User: The target is a UDP-glycosyltransferases domain-containing protein from Asteraceae.

Target sequence: MNHVVVVPYPGRGHINPLLNLCNSLSSRMNQQNRTTVFTVFVTEKWLGFLDPDPTNDIIRFATIPNVLPSERNRGSDMITFLTAVQTKMERPFTEALDRMELPVKLIIADVTMIWPFDVAKMRNIPVAAYSPMSASMFSVMHHVDLLELHHHLFADVSGVSSHF

Starting nanobody, numbered sequentially along its chain: QVQLVESGGGLVQAGDSLRLSCAASGRDLSSDSMGWFRQAPGKERERVASIRGSGGSTDYADSVKGRFTISRDNAKRTLYLQMNTLKPEDTAVYYCAAGKYYPYNYWGQGTQVTVSS

Backbone model:
Amino acid sequence: MNHVVVVPYPGRGHINPLLNLCNSLSSRMNQQNRTTVFTVFVTEKWLGFLDPDPTNDIIRFATIPNVLPSERNRGSDMITFLTAVQTKMERPFTEALDRMELPVKLIIADVTMIWPFDVAKMRNIPVAAYSPMSASMFSVMHHVDLLELHHHLFADVSGVSSHF
Amino acid sequence: QVQLVESGGGLVQAGDSLRLSCAASGRDLSSDSMGWFRQAPGKERERVASIRGSGGSTDYADSVKGRFTISRDNAKRTLYLQMNTLKPEDTAVYYCAAGKYYPYNYWGQGTQVTVSS
Repeated sequence: MNHVVVVPYPGRGHINPLLNLCNSLSSRMNQQNRTTVFTVFVTEKWLGFLDPDPTNDIIRFATIPNVLPSERNRGSDMITFLTAVQTKMERPFTEALDRMELPVKLIIADVTMIWPFDVAKMRNIPVAAYSPMSASMFSVMHHVDLLELHHHLFADVSGVSSHF
Repeated sequence: QVQLVESGGGLVQAGDSLRLSCAASGRDLSSDSMGWFRQAPGKERERVASIRGSGGSTDYADSVKGRFTISRDNAKRTLYLQMNTLKPEDTAVYYCAAGKYYPYNYWGQGTQVTVSS
């Protein structure tokens, strides 16, 4: 069983496309009898907002405490929010990662965050950069080839721009 | 061998309060997240409330916010749901669940709550 950890940027334009990618990867791997589970890290607020299907056994969620600013007046301050994303999520993530019983074969992390790449490097875990744009999707597909998914991923993610 | 057993359900009238309990046995779940879910006839199961094992932060569905309160007592290995100002729409089987990840791995058998007008 392959285990992929997924670290989206906590925003609508980043979380949903990454979940769609996870679903496409899972469906493709299942057809090849290579079961893959995805653990997606979100804040408790985002888990409540997403309200995922409680019967899904392929994509699961690990929560990070609500360490990001409120979406009231301070939530409109982009610098404060981005600073919290870069500085407040790493420790809870790292603690949860180190307690996982399934070996992690790959981390997929949003390009806007630095710390997931450093955490992965320190643990010798392959890490792929993700964004909704085609260049970041290509980086994800290259790392997924370590899971022998390369050809199916390119065929399944037609909703992500590809120029090659 | 984790077991979750709900109790406290029953028939009540609109406006009443009811407190559900969930007794946990087996391994210590104090570091796991726990939650209450409900399923009405002909509807999909939905999350009502959740509480983290560490830090105790909580989250609620919009339909129950301000009326329901989730809490846990780790010493008694018990999860609670205080349901105030009950409405007929709250009629459902209520399930206790627990796990390190969502969706949760451990589920109770459920307790019926019926709210008549």

All structures and outcomes here come from prediction, not measurement.

The first mutant has tryptophan in place of Tyr102, a CDR3 residue that touches target Leu47 and Pro52 and shares a backbone hydrogen bond with target Phe61. Is binding better, or not?

Model: Not. It's predicted to be worse, and the binder has no reliable placement. The larger ring may fit poorly, so the starting design stays.

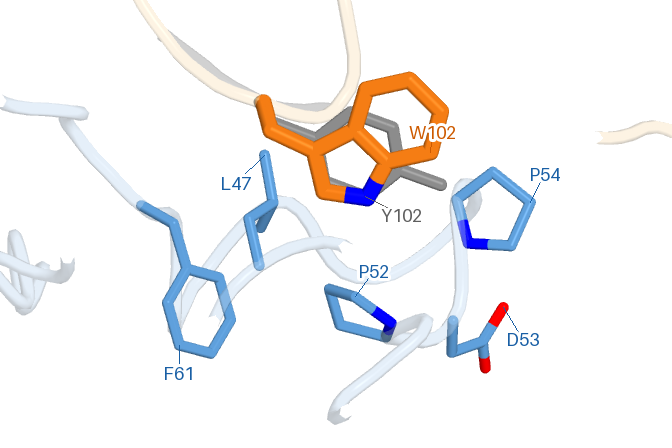
Tryptophan (orange) in place of Tyr102 (gray), with target residues including Leu47, Pro52 and Phe61 in blue. Each close-up shows one of several predicted models, with close polar atoms joined by dashes; the description keeps to bonds found in a majority of the models.

User: Take tyrosine in place of Ser54 and phenylalanine in place of Gly55, both in CDR2. Neither old residue steadily touches the target. Gain, loss, or wash?

Model: A predicted loss. The binder's position becomes uncertain, and the contacts don't explain why.

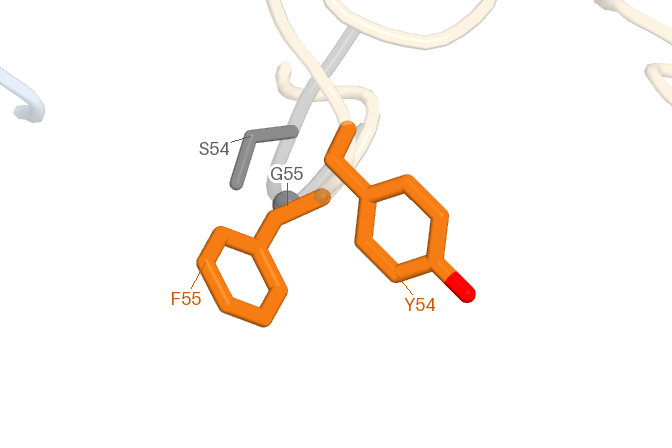
Tyrosine and phenylalanine in place of Ser54 and Gly55, overlaid on the earlier pose.

User: Would phenylalanine in place of Gly55, which lacks steady contacts, hurt binding when paired with tryptophan in place of Tyr102, beside target Leu47 and Pro52?

Model: Yes, it's predicted to hurt, with no clear binding arrangement. The tryptophan is unfavorable alone, so this says little about phenylalanine.

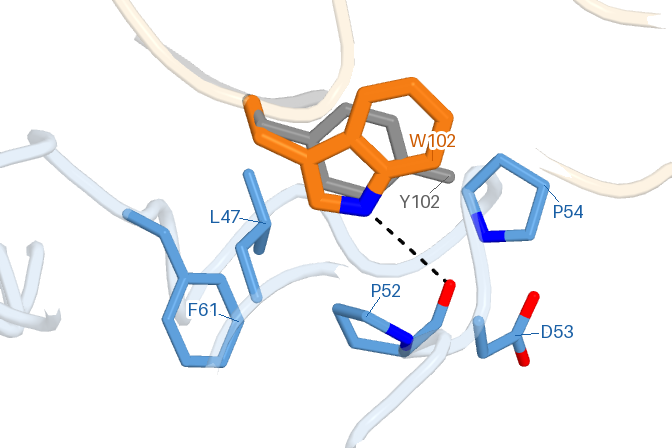
Tryptophan in place of Tyr102, near target Leu47, Pro52 and Phe61.

User: Consider asparagine in place of Arg52 in CDR2 and phenylalanine in place of Tyr101 in CDR3. The arginine touches target Glu44 and Pro65 and hydrogen-bonds to Thr63's backbone; the tyrosine lies against target Thr39, Arg60, Phe61 and Ala62. True or false: binding weakens.

Model: False, it's predicted to strengthen, and this becomes the best design so far. Phe101 keeps the tyrosine's contacts, Asn52 only grazes target Glu44 and Pro65, and binder Ser57 gains a hydrogen bond to target Asn66's backbone. A shorter residue may let CDR2 settle, but neither edit can be credited alone.

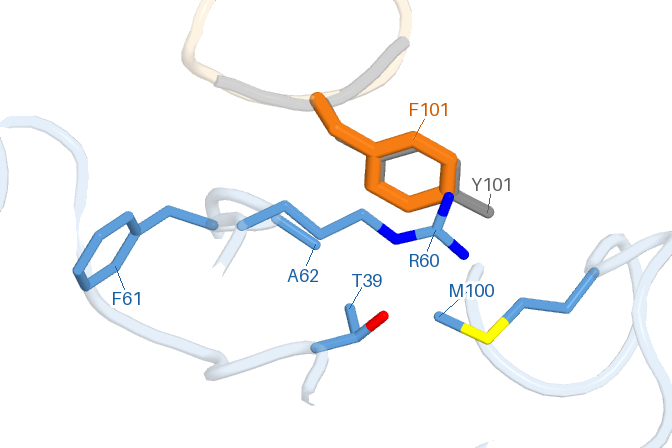
Phenylalanine in place of Tyr101, near target Thr39, Arg60, Phe61 and Ala62.

User: From there, is binding better with glutamine in place of Phe101, which covers that same target patch?

Model: No, it's predicted to be far worse, without a dependable pose. A flexible polar chain probably can't replace the ring's broad packing.

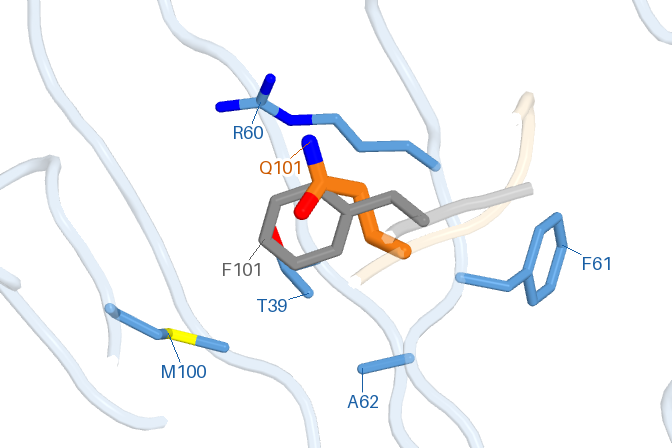
Glutamine in place of Phe101, near target Thr39, Arg60 and Phe61.

User: Quick check on arginine in place of Tyr102, which rests against target Leu47, Pro52 and Phe61: gain, loss, or wash?

Model: A large predicted loss, leaving the placement unresolved. This nonpolar patch likely suits a ring better than a charge.

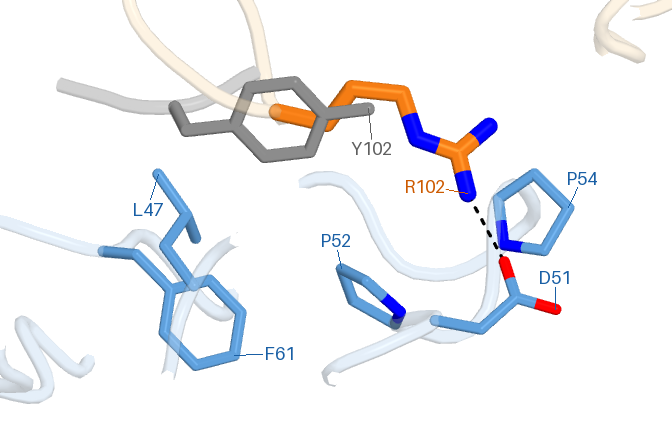
Arginine in place of Tyr102, near target Leu47, Pro52 and Phe61.

User: Binder Gly55 still has no steady contact. Would phenylalanine in place of it, alone, hurt the best design so far?

Model: No, it's expected to help, actually, and it carries forward. The ring meets target Pro65, Pro92, Glu95 and Ala96, plausibly burying nonpolar surface. Binder Asn52 gains hydrogen bonds to target Glu44 and Thr63's backbone, while binder Ser57 and Thr58 lose theirs to target Asn66. The binder's own Glu44 also nears the like-charged target Asp51.

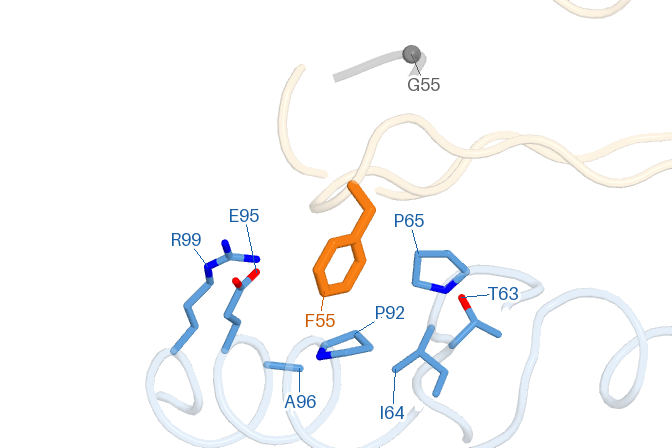
Phenylalanine in place of Gly55 near target Pro65, Pro92 and Glu95, with the old binder overlaid on the new pose.

User: Take arginine in place of Asn52 and aspartate in place of Phe55, the residues making those new hydrogen bonds and ring contacts. True or false: binding weakens.

Model: True, predicted binding is much weaker, with no settled pose. Losing either set of contacts could be responsible.

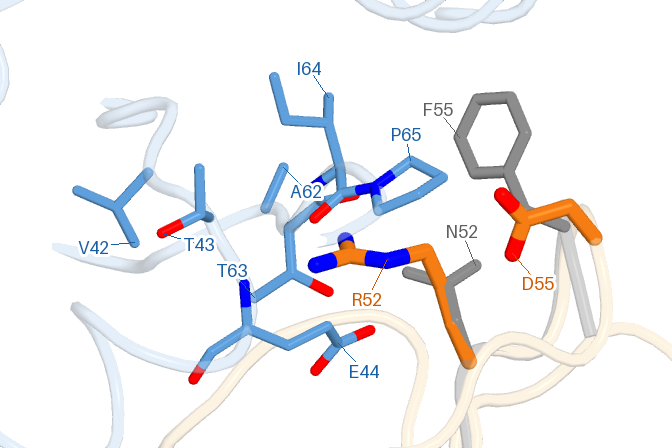
Arginine and aspartate in place of Asn52 and Phe55, overlaid on the earlier pose near target Glu44, Thr63 and Pro65.

User: Is binding better with phenylalanine in place of Tyr104, a CDR3 residue without lasting target contact?

Model: Not better; it's predicted to be about unchanged, so tyrosine stays. Binder Tyr60 loses a backbone hydrogen bond to target Lys45, but neither ring at 104 engages the target, which probably explains the tolerance.

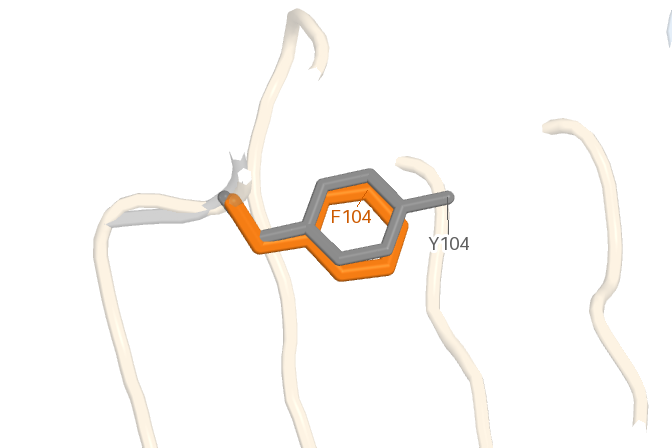
Phenylalanine in place of Tyr104, with no target residue close enough to draw.

User: What about aspartate in place of Phe55, which touches target Pro65 and Pro92, plus asparagine in place of Tyr102, which touches target Leu47, Pro52 and Phe61: gain, loss, or wash?

Model: A large computed loss, with no reliable placement. Both small polar residues probably leave nonpolar surface uncovered, though their shares can't be separated.

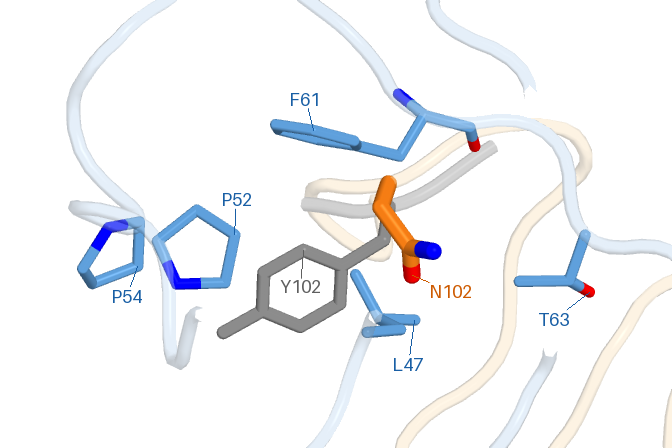
Asparagine in place of Tyr102, overlaid on the earlier pose near target Leu47, Pro52 and Phe61.

User: Binder Phe101 now touches target Thr39, Arg60, Phe61, Ala62 and Met100, and Tyr102 keeps its patch. Would tryptophan in place of Phe101 with phenylalanine in place of Tyr102 hurt?

Model: Yes, it's predicted to hurt badly. Neither ring packs against target Phe61, though the backbone bond survives, and Trp101 also loses target Ala62. Binder Asp59 and Tyr60 release target Lys45, while binder Lys100 gains a salt bridge to target Glu101. Ring shape seems to matter, but either edit could be the cause.

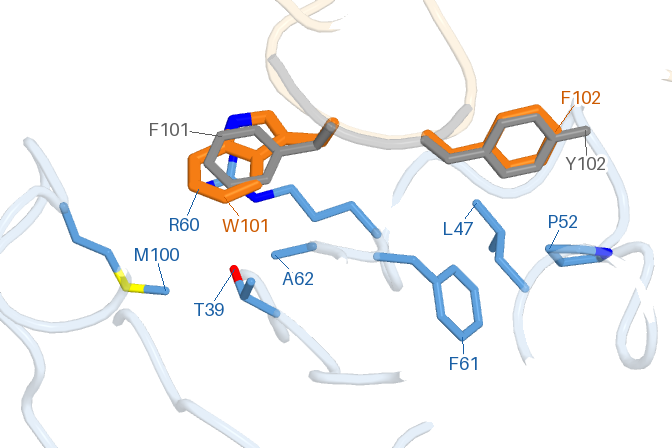
Tryptophan and phenylalanine in place of Phe101 and Tyr102, near target Leu47, Arg60 and Phe61.

User: Another mutant has isoleucine in place of Phe55, on the target's prolines, and alanine in place of Asp59. That CDR2 aspartate touches target Glu44, salt-bridges Lys45 and hydrogen-bonds to Asn66. True or false: binding weakens.

Model: True, it's modelled as far weaker, and the pose is uncertain. Reduced packing, the missing charge pair, or both may explain it.

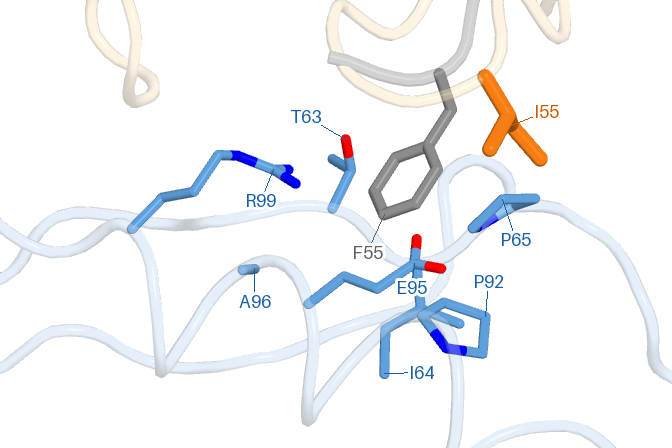
Isoleucine in place of Phe55, near target Pro65, Pro92 and Glu95.

User: Is binding better with only aspartate in place of Phe55, which contacts target Pro65, Pro92, Glu95 and Ala96?

Model: No, it's predicted to be far worse, with no clear pose. Aspartate likely sacrifices packing and repels target Glu95. This edit alone could account for both earlier losses that include it.

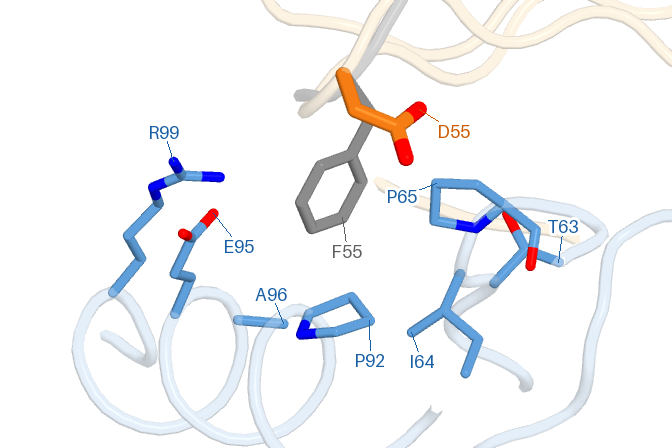
Aspartate in place of Phe55, overlaid on the earlier pose near target Pro65, Pro92 and Glu95.

User: Quick check on tyrosine in place of Ser54, which just brushes target Arg99: gain, loss, or wash?

Model: A predicted gain, making this the best design so far. Tyrosine lies against target Arg99, whose long chain and flat charged group probably suit a ring. Tyr54 and Phe55 together are unfavorable in the starting design, so their benefit seems to depend on Asn52, Phe101 or both.

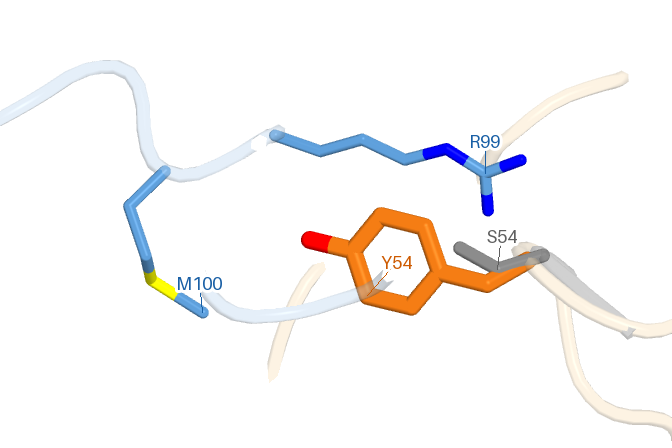
Tyrosine in place of Ser54, near target Arg99 and Met100.

User: Would arginine in place of Ser57, a CDR2 residue tucked against target Pro65, hurt binding?

Model: Yes, it's predicted to hurt greatly, and no trustworthy pose emerges. There may be too little room for arginine.

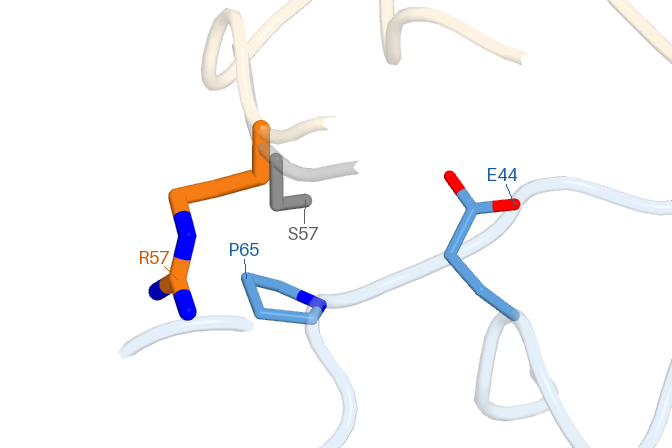
Arginine in place of Ser57, near target Glu44 and Pro65.

User: True or false: asparagine in place of Ser57, at that same proline contact, weakens binding.

Model: True, it's computed to be much weaker. Asparagine still touches target Pro65 and binder Tyr54 reaches target Glu95, but binder Asp59 stops packing against target Lys45. Extra bulk may shift the loop, though these modest changes don't fully explain the drop.

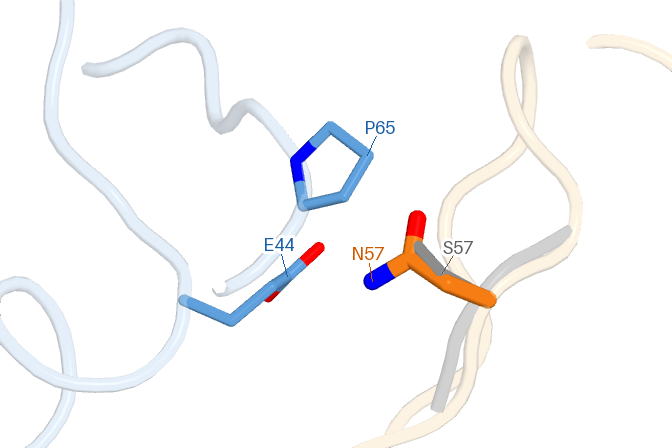
Asparagine in place of Ser57, near target Glu44 and Pro65.

User: Is binding better with threonine in place of Asn52, which hydrogen-bonds to target Glu44 and Thr63?

Model: No, the prediction is far worse, with the binder's position in doubt. Short, branched threonine probably can't reach the same partners.

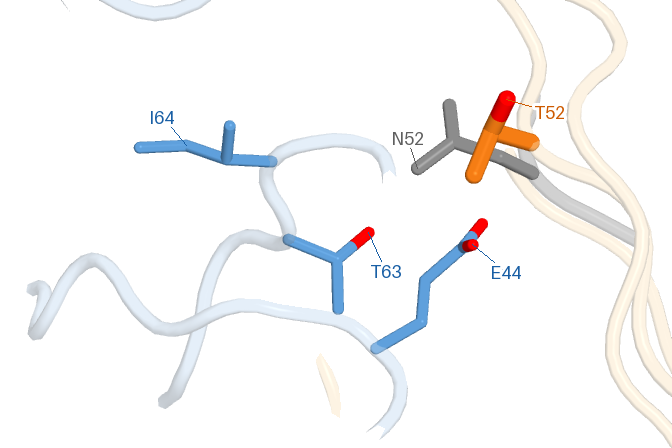
Threonine in place of Asn52, near target Glu44, Thr63 and Ile64.

User: Which design is best overall, and what does this target want?

Model: The best carries Asn52, Tyr54, Phe55 and Phe101. It has a confidently modelled interface and is predicted to bind far better than the start.

Its sequence: QVQLVESGGGLVQAGDSLRLSCAASGRDLSSDSMGWFRQAPGKERERVASINGYFGSTDYADSVKGRFTISRDNAKRTLYLQMNTLKPEDTAVYYCAAGKFYPYNYWGQGTQVTVSS

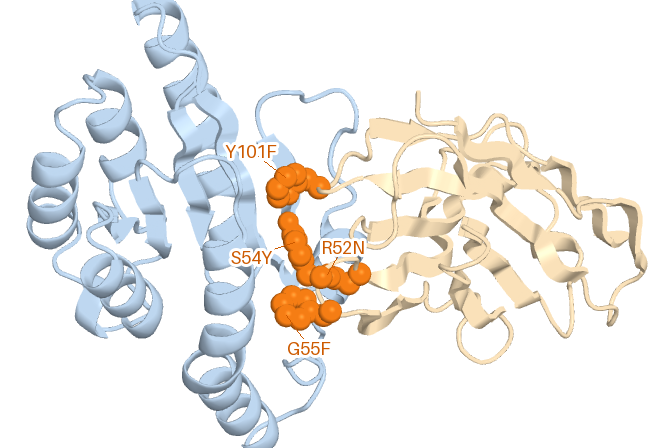
The whole complex, target pale blue and binder pale orange, with changed side chains as orange spheres.

In CDR3, the predictions favor phenylalanine at 101 and tyrosine at 102 around target Phe61, with Pro103 against target Pro54. In CDR2, they favor asparagine at 52 bonding to target Glu44 and Thr63, and small serine at 57. With those present, they favor tyrosine at 54 on target Arg99 and phenylalanine at 55 on target Ile64, Pro65, Pro92 and Glu95. Binder Asp59 and Asp62 pair with target Lys45, though neither is tested alone.

The predictions disfavor aspartate at binder position 55, glutamine at 101, arginine or tryptophan at 102, threonine at 52, and larger side chains at 57.